# Fitting a helical minibinder to a Marinitoga phosphohydrolase

A phenylalanine stood out from one helix of the target, a phosphohydrolase from Marinitoga, beside a strip of leucines and isoleucines bordered by lysines. A 68-residue minibinder lay along this surface as a pair of helices.

Target sequence: MGDISLFLGKQIELDELKLKGLYYGAKIHDLGKIFIPENILLKKGPLNENEWKIIKKHTKFGLILLNNINIFPFSNAGKIIISHHENWDGSGYPYGLSKDEIPIEGRIVAIVDTLIALMSKKVYRNAYSFEEAVEIIKSDSGKRFDPDLIDIFIKNKITIKKIINKNIESNN

Starting binder: SNNSLYSVEKEQKEIMSKLNKIVAKFDKKLKENPGDEKRKDELYEEMYRDIEKLFLDFREKVRERLAQ

Structure prediction before any mutation:
């Protein structure tokens, strides 16, 4: 999560403060997933209203913990959490932000989080290959994802694949 | 029927207290090194590792209690 996000941030020439906030914010955000119940993460199909209430309740404790980490560069995690579900075309949540209204850190992490999720085995499907995940992500350029970031992601996919393979956390 | 959420409230209070101590420790260390960017980077990594260990230890405690 953090290494791929950092690499993309470098390709778009974010300054050192933004890069540092992106790297550690993405790592803390990824670590915060520990607080999401496994039975909801592993459920077949879409979440119903009650399941959404459960995920909100359990992630609320995680958000309280993350808010207590009120020191740069870790304080960026909140920005990433709140914005990485926004969609480039404005169809996302919670605010329906579009395009440049979405923080750049959220736009980057949206791509990277989706890539890692697609390459992870789920109860209802096997993990996608890196190449399959890239094609799925590419198909959402200009919809879910910032098209300029997707162009950079595709241009650098060989390096991104190497980063994933180097990271033992992307294990089987 | 099982009240496992109540059974982890103690662990939740403990992790919050330990996290606050980590944050206070590193806030102090960062204030003691205001112009040393290399030392700040070392402190950021140390702080991340401390937080990571704390979160993973909490996860294992909760997992063990739920597995019973």
């Amino acid at each position: 999560m953090g290494d791929i996000s950092l690499f993309l941030g470098k390709q778009i020439e974010l300054d050192e403060l933004k890069l540092k906030g992106l790297y550690y914010g993405a790592k803390i955000h990824d670590l915060g997933k520990i607080f999401i119940p496994e039975n909801i993460l592993l459920k077949k199909g879409p979440l119903n209203e009650n399941e959404w209430k459960i995920i909100k309740k359990h992630t609320k404790f995680g958000l309280i913990l993350l808010n207590n980490i009120n020191i740069f560069p870790f304080s960026n995690a909140g920005k990433i959490i709140i914005s990485h579900h926004e969609n480039w075309d404005g169809s996302g949540y919670p605010y329906g932000l579009s395009k440049d209204e979405i923080p750049i850190e959220g736009r980057i992490v949206a791509i990277v989080d989706t890539l890692i999720a697609l390459m992870s085995k789920k109860v209802y499907r096997n993990a996608y290959s890196f190449e399959e995940a890239v094609e799925i992500i590419k198909s959402d350029s200009g919809k879910r994802f910032d098209p300029d970031l997707i162009d950079i992601f595709i241009k650098n996919k060989i390096t991104i694949k190497k980063i994933i393979n180097k990271n033992i956390e992307s294990n089987n | 029927s099982n009240n496992s959420l109540y059974s982890v409230e103690k662990e939740q209070k403990e992790i919050m207290s330990k996290l606050n101590k980590i944050v206070a420790k590193f806030d102090k260390k960062l204030k003691e090194n205001p112009g040393d960017e290399k030392r700040k980077d070392e402190l950021y990594e140390e702080m991340y590792r401390d937080i990571e260990k704390l979160f993973l230890d909490f996860r294992e405690k909760v997992r063990e209690r739920l597995a019973q």

All structures here were predicted by computer, and all outcomes were calculated from their interfaces rather than measured. Each mutant was made from the best design so far, called the reference, and compared with it.

## 1. D27S

The D27S swap neither helped nor hurt predicted binding. In the binder's first helix, aspartate had rested against target I71, which the shorter serine only grazed. Binder V23 also lost touch with I71, but these contacts apparently mattered little. The starting design remained the reference.

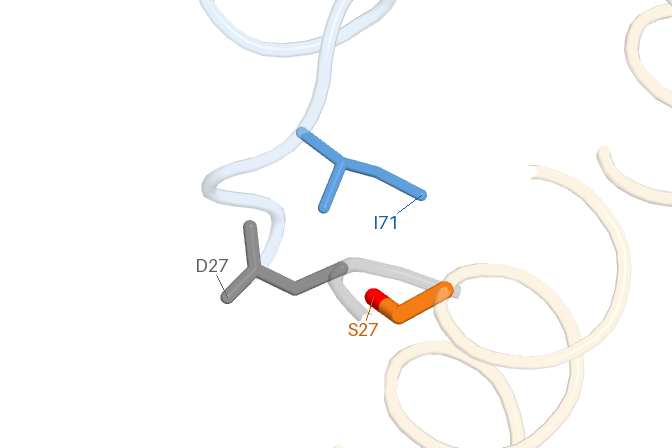
D27S beside target I71, with the old side chain gray, the new one orange and target residues blue. In every panel, a dashed line is a polar contact in that particular model; the discussion ignores those that don't recur across predictions.

## 2. L5E and V23Q

With L5E and V23Q, the complex was expected to form more readily. Binder loop residue L5 had lacked a steady partner, whereas glutamate formed a salt bridge with target K57. In the first helix, glutamine kept valine's contact with target I71, added I69 and hydrogen-bonded to the backbone of N68 and N70, although binder N20 lost its bond to N68. Either swap could have supplied the gain, and both entered the reference.

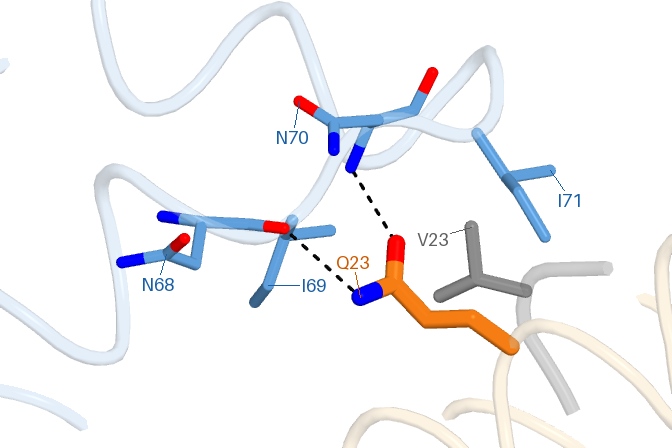
V23Q with target N68, I69, N70 and I71.

## 3. M47F

Relative to the reference, M47F sharply reduced predicted binding. Methionine in the binder's second helix had nestled against target I71 and F74, and the mutant could not be placed reliably. Perhaps a rigid ring could not fit where a flexible chain had.

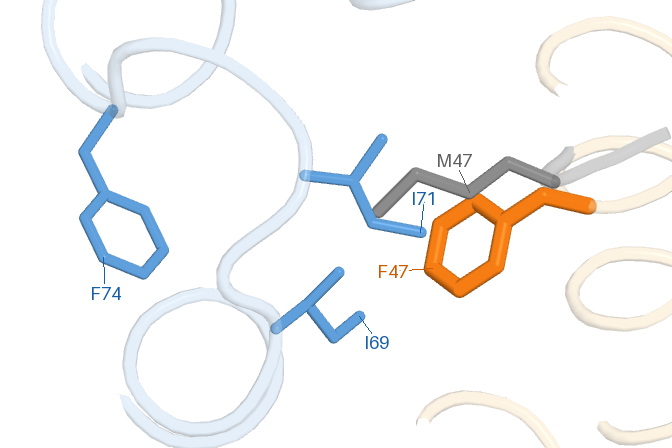
M47F with target I69, I71 and F74.

## 4. I15A

The short version for I15A: likely much worse binding. This first-helix isoleucine had leaned on target L65, but the binder shifted and alanine met target I34 instead. Binder Q23 also lost its bond to the backbone of target N68. The larger side chain probably helped hold the helix in register.

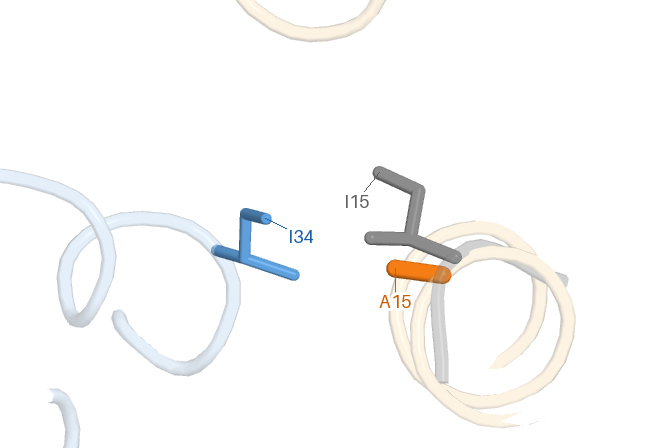
I15A near target I34, with the old binder laid onto the new pose.

## 5. F58L

When evaluated, F58L hurt predicted binding. The second-helix phenylalanine had spanned target F35, H58 and F61. Leucine kept the target phenylalanines but missed H58, and binder V62 and L66 lost contacts too, suggesting that a smaller hydrophobic group underfilled this aromatic patch.

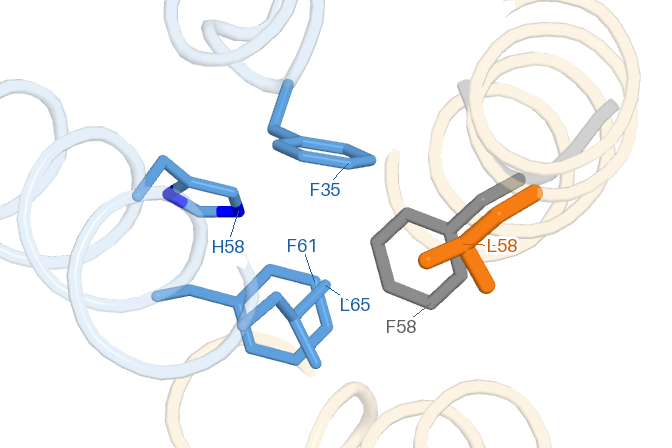
F58L with target F35, H58, F61 and L65.

## 6. F55Y

After F55Y, the complex was expected to form far less readily. Binder F55, in the second helix, had sat among target L31, F35, L65 and L66, and the mutant gave no trustworthy arrangement. Tyrosine adds only a hydroxyl, for which this oily pocket probably lacked room or a bonding partner.

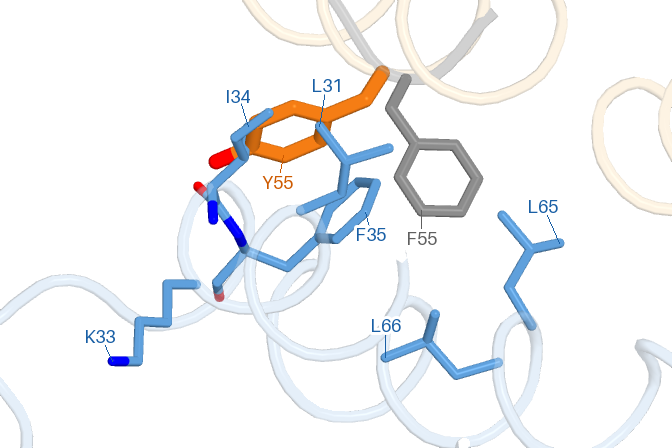
F55Y laid onto the earlier design's pose, with target L31, K33, I34, F35, L65 and L66.

## 7. Q12F

What Q12F did to modelled binding was improve it. Glutamine in the first helix had touched only target F61, while phenylalanine also reached I64 and L65, plausibly covering more nonpolar surface. Binder E9 gained a salt bridge with target K57, and binder Q23 a bond to the backbone of target I71. This mutant became the reference.

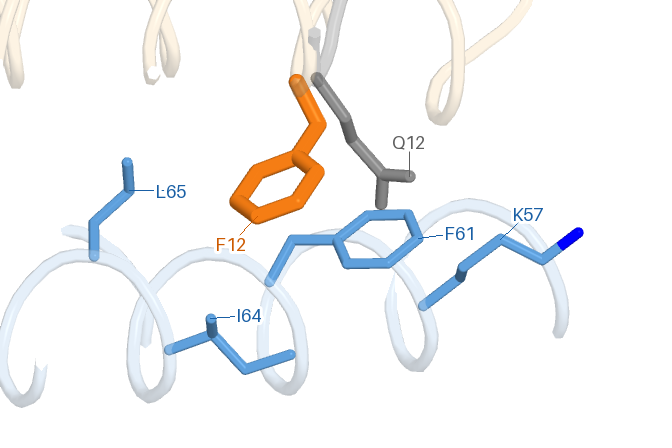
Q12F with target K57, F61, I64 and L65.

## 8. D27N and R59V

For D27N with R59V, the verdict was likely no change in binding. Asparagine, like aspartate, merely brushed target I71. In the second helix, valine kept target I34 but traded arginine's contact with I40 and bond to the N39 backbone for packing on target F35 and H58. The changes may have balanced, and neither swap was kept.

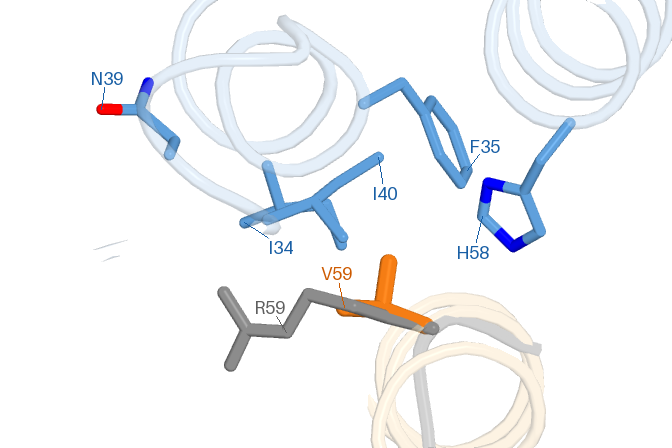
R59V with target I34, F35, N39, I40 and H58.

## 9. L56Y

On evaluation, L56Y neither raised nor lowered predicted binding. Leucine in the second helix had touched target I34, and tyrosine added L31. The wider contact brought no evident benefit, so the reference kept leucine.

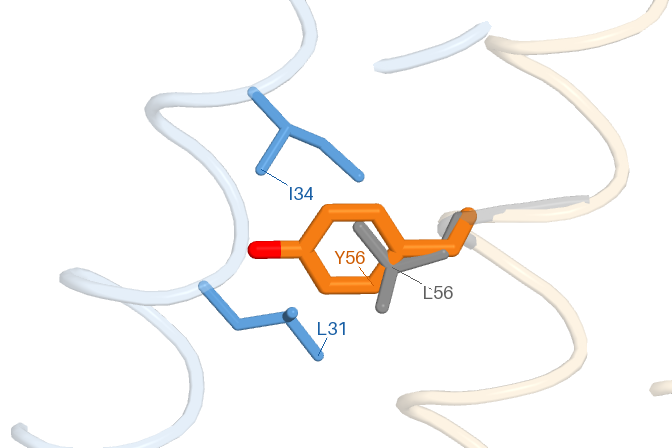
L56Y with target L31 and I34.

## 10. E45R

With E45R, the complex was predicted to form more readily. The second-helix glutamate had packed against and hydrogen-bonded to target Y24 and formed a salt bridge with target K27, whereas arginine scarcely reached Y24. The contacts did not explain the gain, but the swap joined the reference.

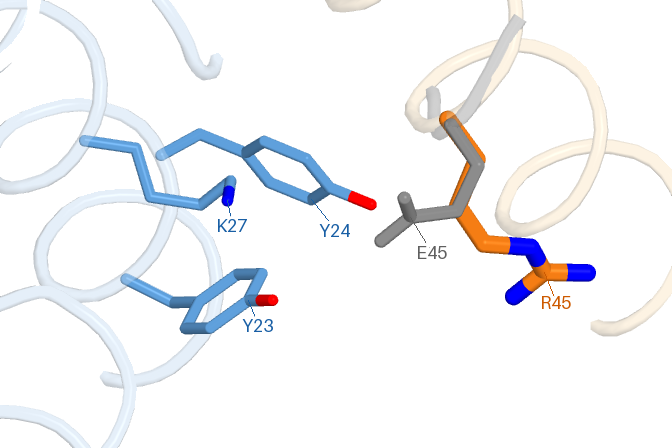
E45R with target Y23, Y24 and K27.

## 11. F55Y

Against the updated reference, F55Y again greatly reduced predicted binding. The phenylalanine's pocket now included target I69 alongside L31, F35, L65 and L66, and the tyrosine mutant still found no dependable placement. The repeat strengthened the inference that a hydroxyl was unwelcome here.

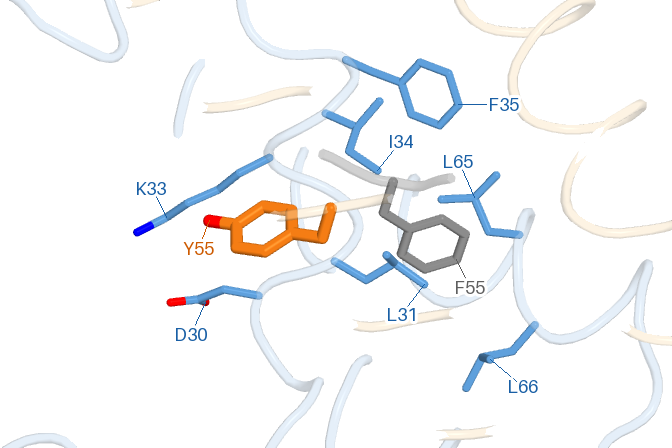
F55Y with target D30, L31, K33, I34, F35, L65 and L66.

## 12. M16D

In brief, M16D likely worsened binding. Methionine in the first helix had lain against target L65 and N68. Aspartate kept L65 and hydrogen-bonded to N68, but binder F12 lost target I64 and L65. The new bond probably could not repay the disturbed packing and the cost of a charge beside leucine.

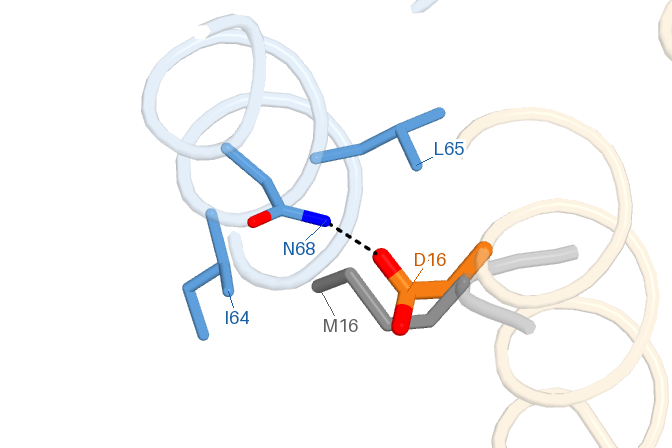
M16D with target I64, L65 and N68.

## 13. V8F

The V8F swap badly hurt computed binding. Early in the first helix, valine had fitted among target I54, K57, H58 and F61. Phenylalanine retained only H58, and binder F55 and F58 lost target I69 and F61, respectively. The ring seemed too bulky for this niche.

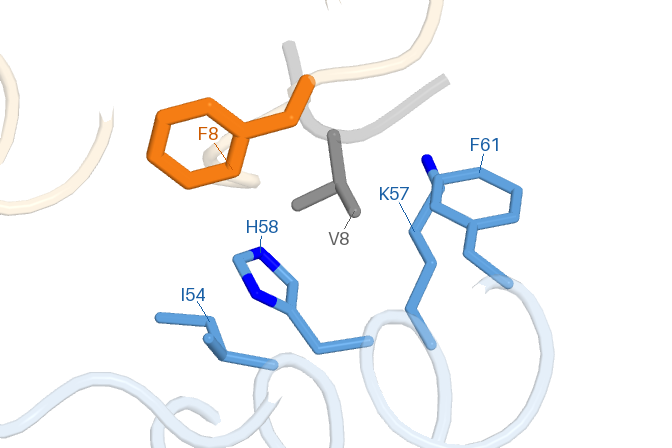
V8F with target I54, K57, H58 and F61.

## 14. V8T

With V8T, the complex was expected to form less readily. Threonine held on to target K57 and F61 but lost I54 and H58. Because it resembles valine in shape, with a hydroxyl replacing a methyl, polarity was the likely problem.

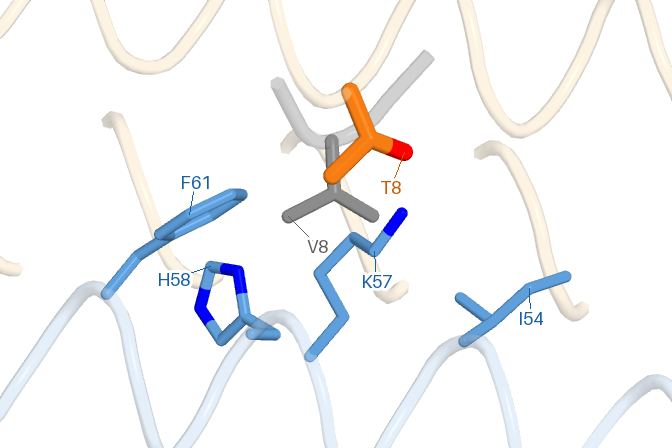
V8T with target I54, K57, H58 and F61.

## 15. Y44L

The effect of Y44L was a large drop in predicted binding. In the second helix, leucine preserved tyrosine's contacts with target K20, Y24 and P73 and even added F74, so local contacts offered no explanation. Distant losses, including binder F55 with target I69 and binder F58 with target L65, hinted that tyrosine helped seat the helix.

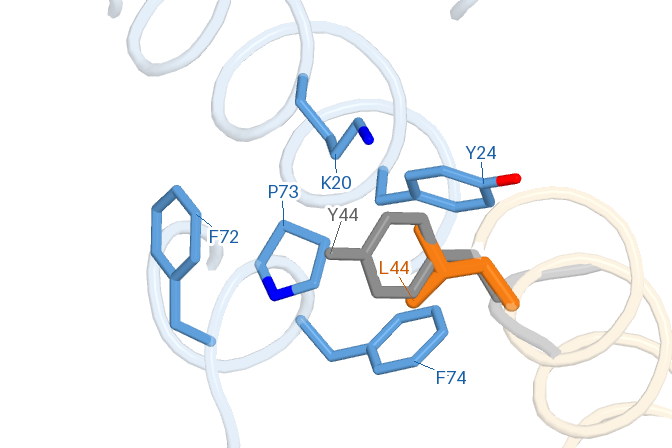
Y44L with target K20, Y24, F72, P73 and F74.

## 16. M16L and R59I

The short version for M16L with R59I: likely far worse binding. Leucine matched methionine's contacts with target L65 and N68. Isoleucine kept target I34 and gained F35, but gave up I40 and arginine's bond to the N39 backbone. The earlier mutant containing R59V had tolerated those same losses, so neither swap could be singled out.

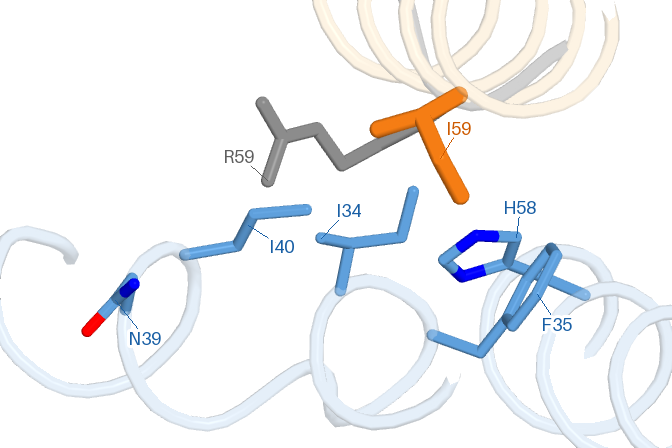
R59I with target I34, F35, N39, I40 and H58.

## 17. E9I and Q23M

Evaluated together, E9I and Q23M hurt predicted binding. Isoleucine in the first helix touched target F61, as glutamate had. Methionine packed against target N68, I69 and I71 but lacked glutamine's bonds to the backbone of N68, N70 and I71. Their loss was a plausible cause, although E9I may have contributed.

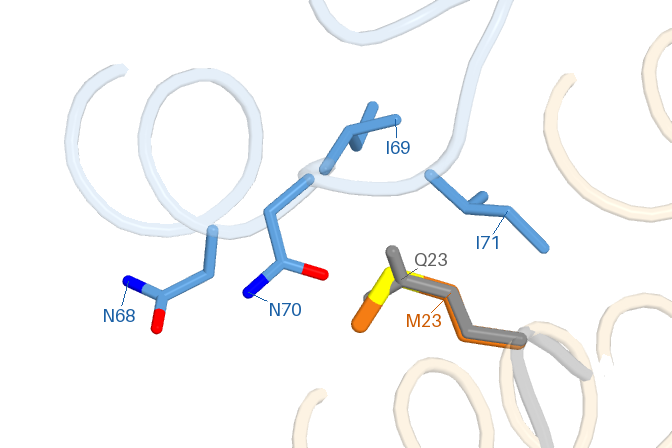
Q23M with target N68, I69, N70 and I71.

## 18. F58R

After F58R, the complex was predicted to form much less readily. Arginine retained target F35 and H58 and hydrogen-bonded to the histidine, but abandoned F61 and L65. Like leucine, it seemed unable to cover this patch as the ring had, and it also brought a charge into largely nonpolar surroundings.

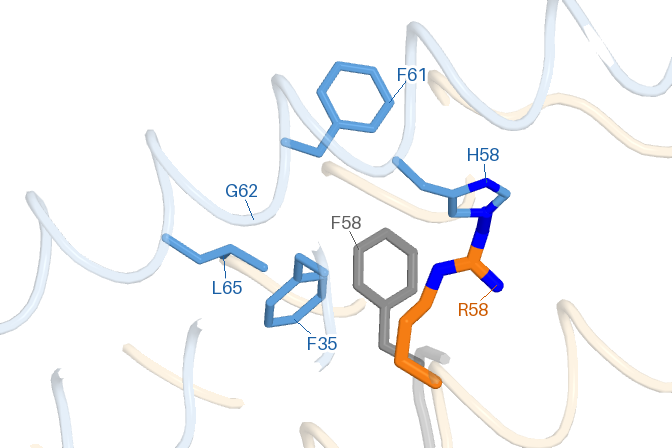
F58R with target F35, H58, F61, G62 and L65.

## 19. V8I

Relative to the reference, V8I did essentially nothing to modelled binding. Isoleucine lost target I54 but kept K57, H58 and F61. The niche apparently accepted a little more hydrocarbon, though not a ring or a hydroxyl. Valine stayed.

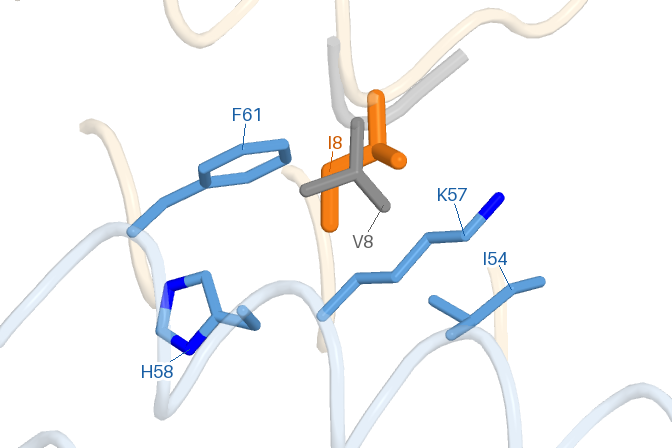
V8I with target I54, K57, H58 and F61.

## What the predictions favored

The best design was mutant 10, carrying L5E, Q12F, V23Q and E45R. It had a confidently modelled interface and was predicted to bind far better than the start.

Final binder: SNNSEYSVEKEFKEIMSKLNKIQAKFDKKLKENPGDEKRKDELYREMYRDIEKLFLDFREKVRERLAQ

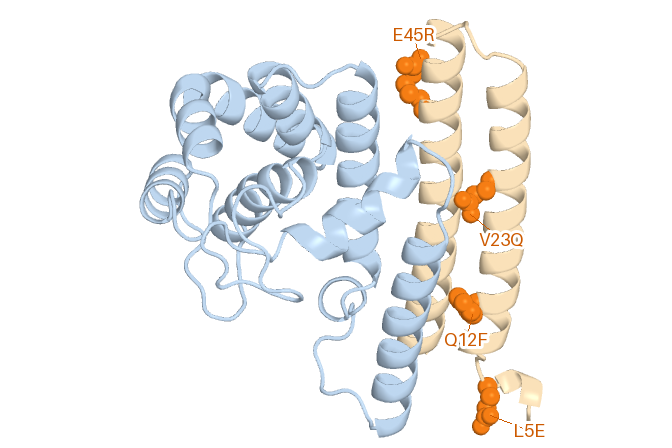
The final complex, with the target pale blue, the binder pale orange and side chains that differ from the start as orange spheres.

The predictions favored a hydrophobic core of binder phenylalanines: F55 in the pocket around target L31, F35 and L65, with F12 and F58 against target F61. Around them, the binder did best with a compact, branched hydrocarbon at position 8, isoleucine at 15, methionines at 16 and 47, and tyrosine at 44.

At the edges, they favored binder Q23, whose amide bonded to the target backbone, although it was never changed alone. Its companion E5 had no steady contact in the final model, and the preference for R45 remained unexplained. Binder positions 27 and 56 tolerated the swaps tried.

The changes to avoid in the binder, by these predictions, were a hydroxyl at 8 or 55, aspartate at 16, arginine at 58, a bulky ring at 8 or 47, and smaller side chains at 15, 44 or 58.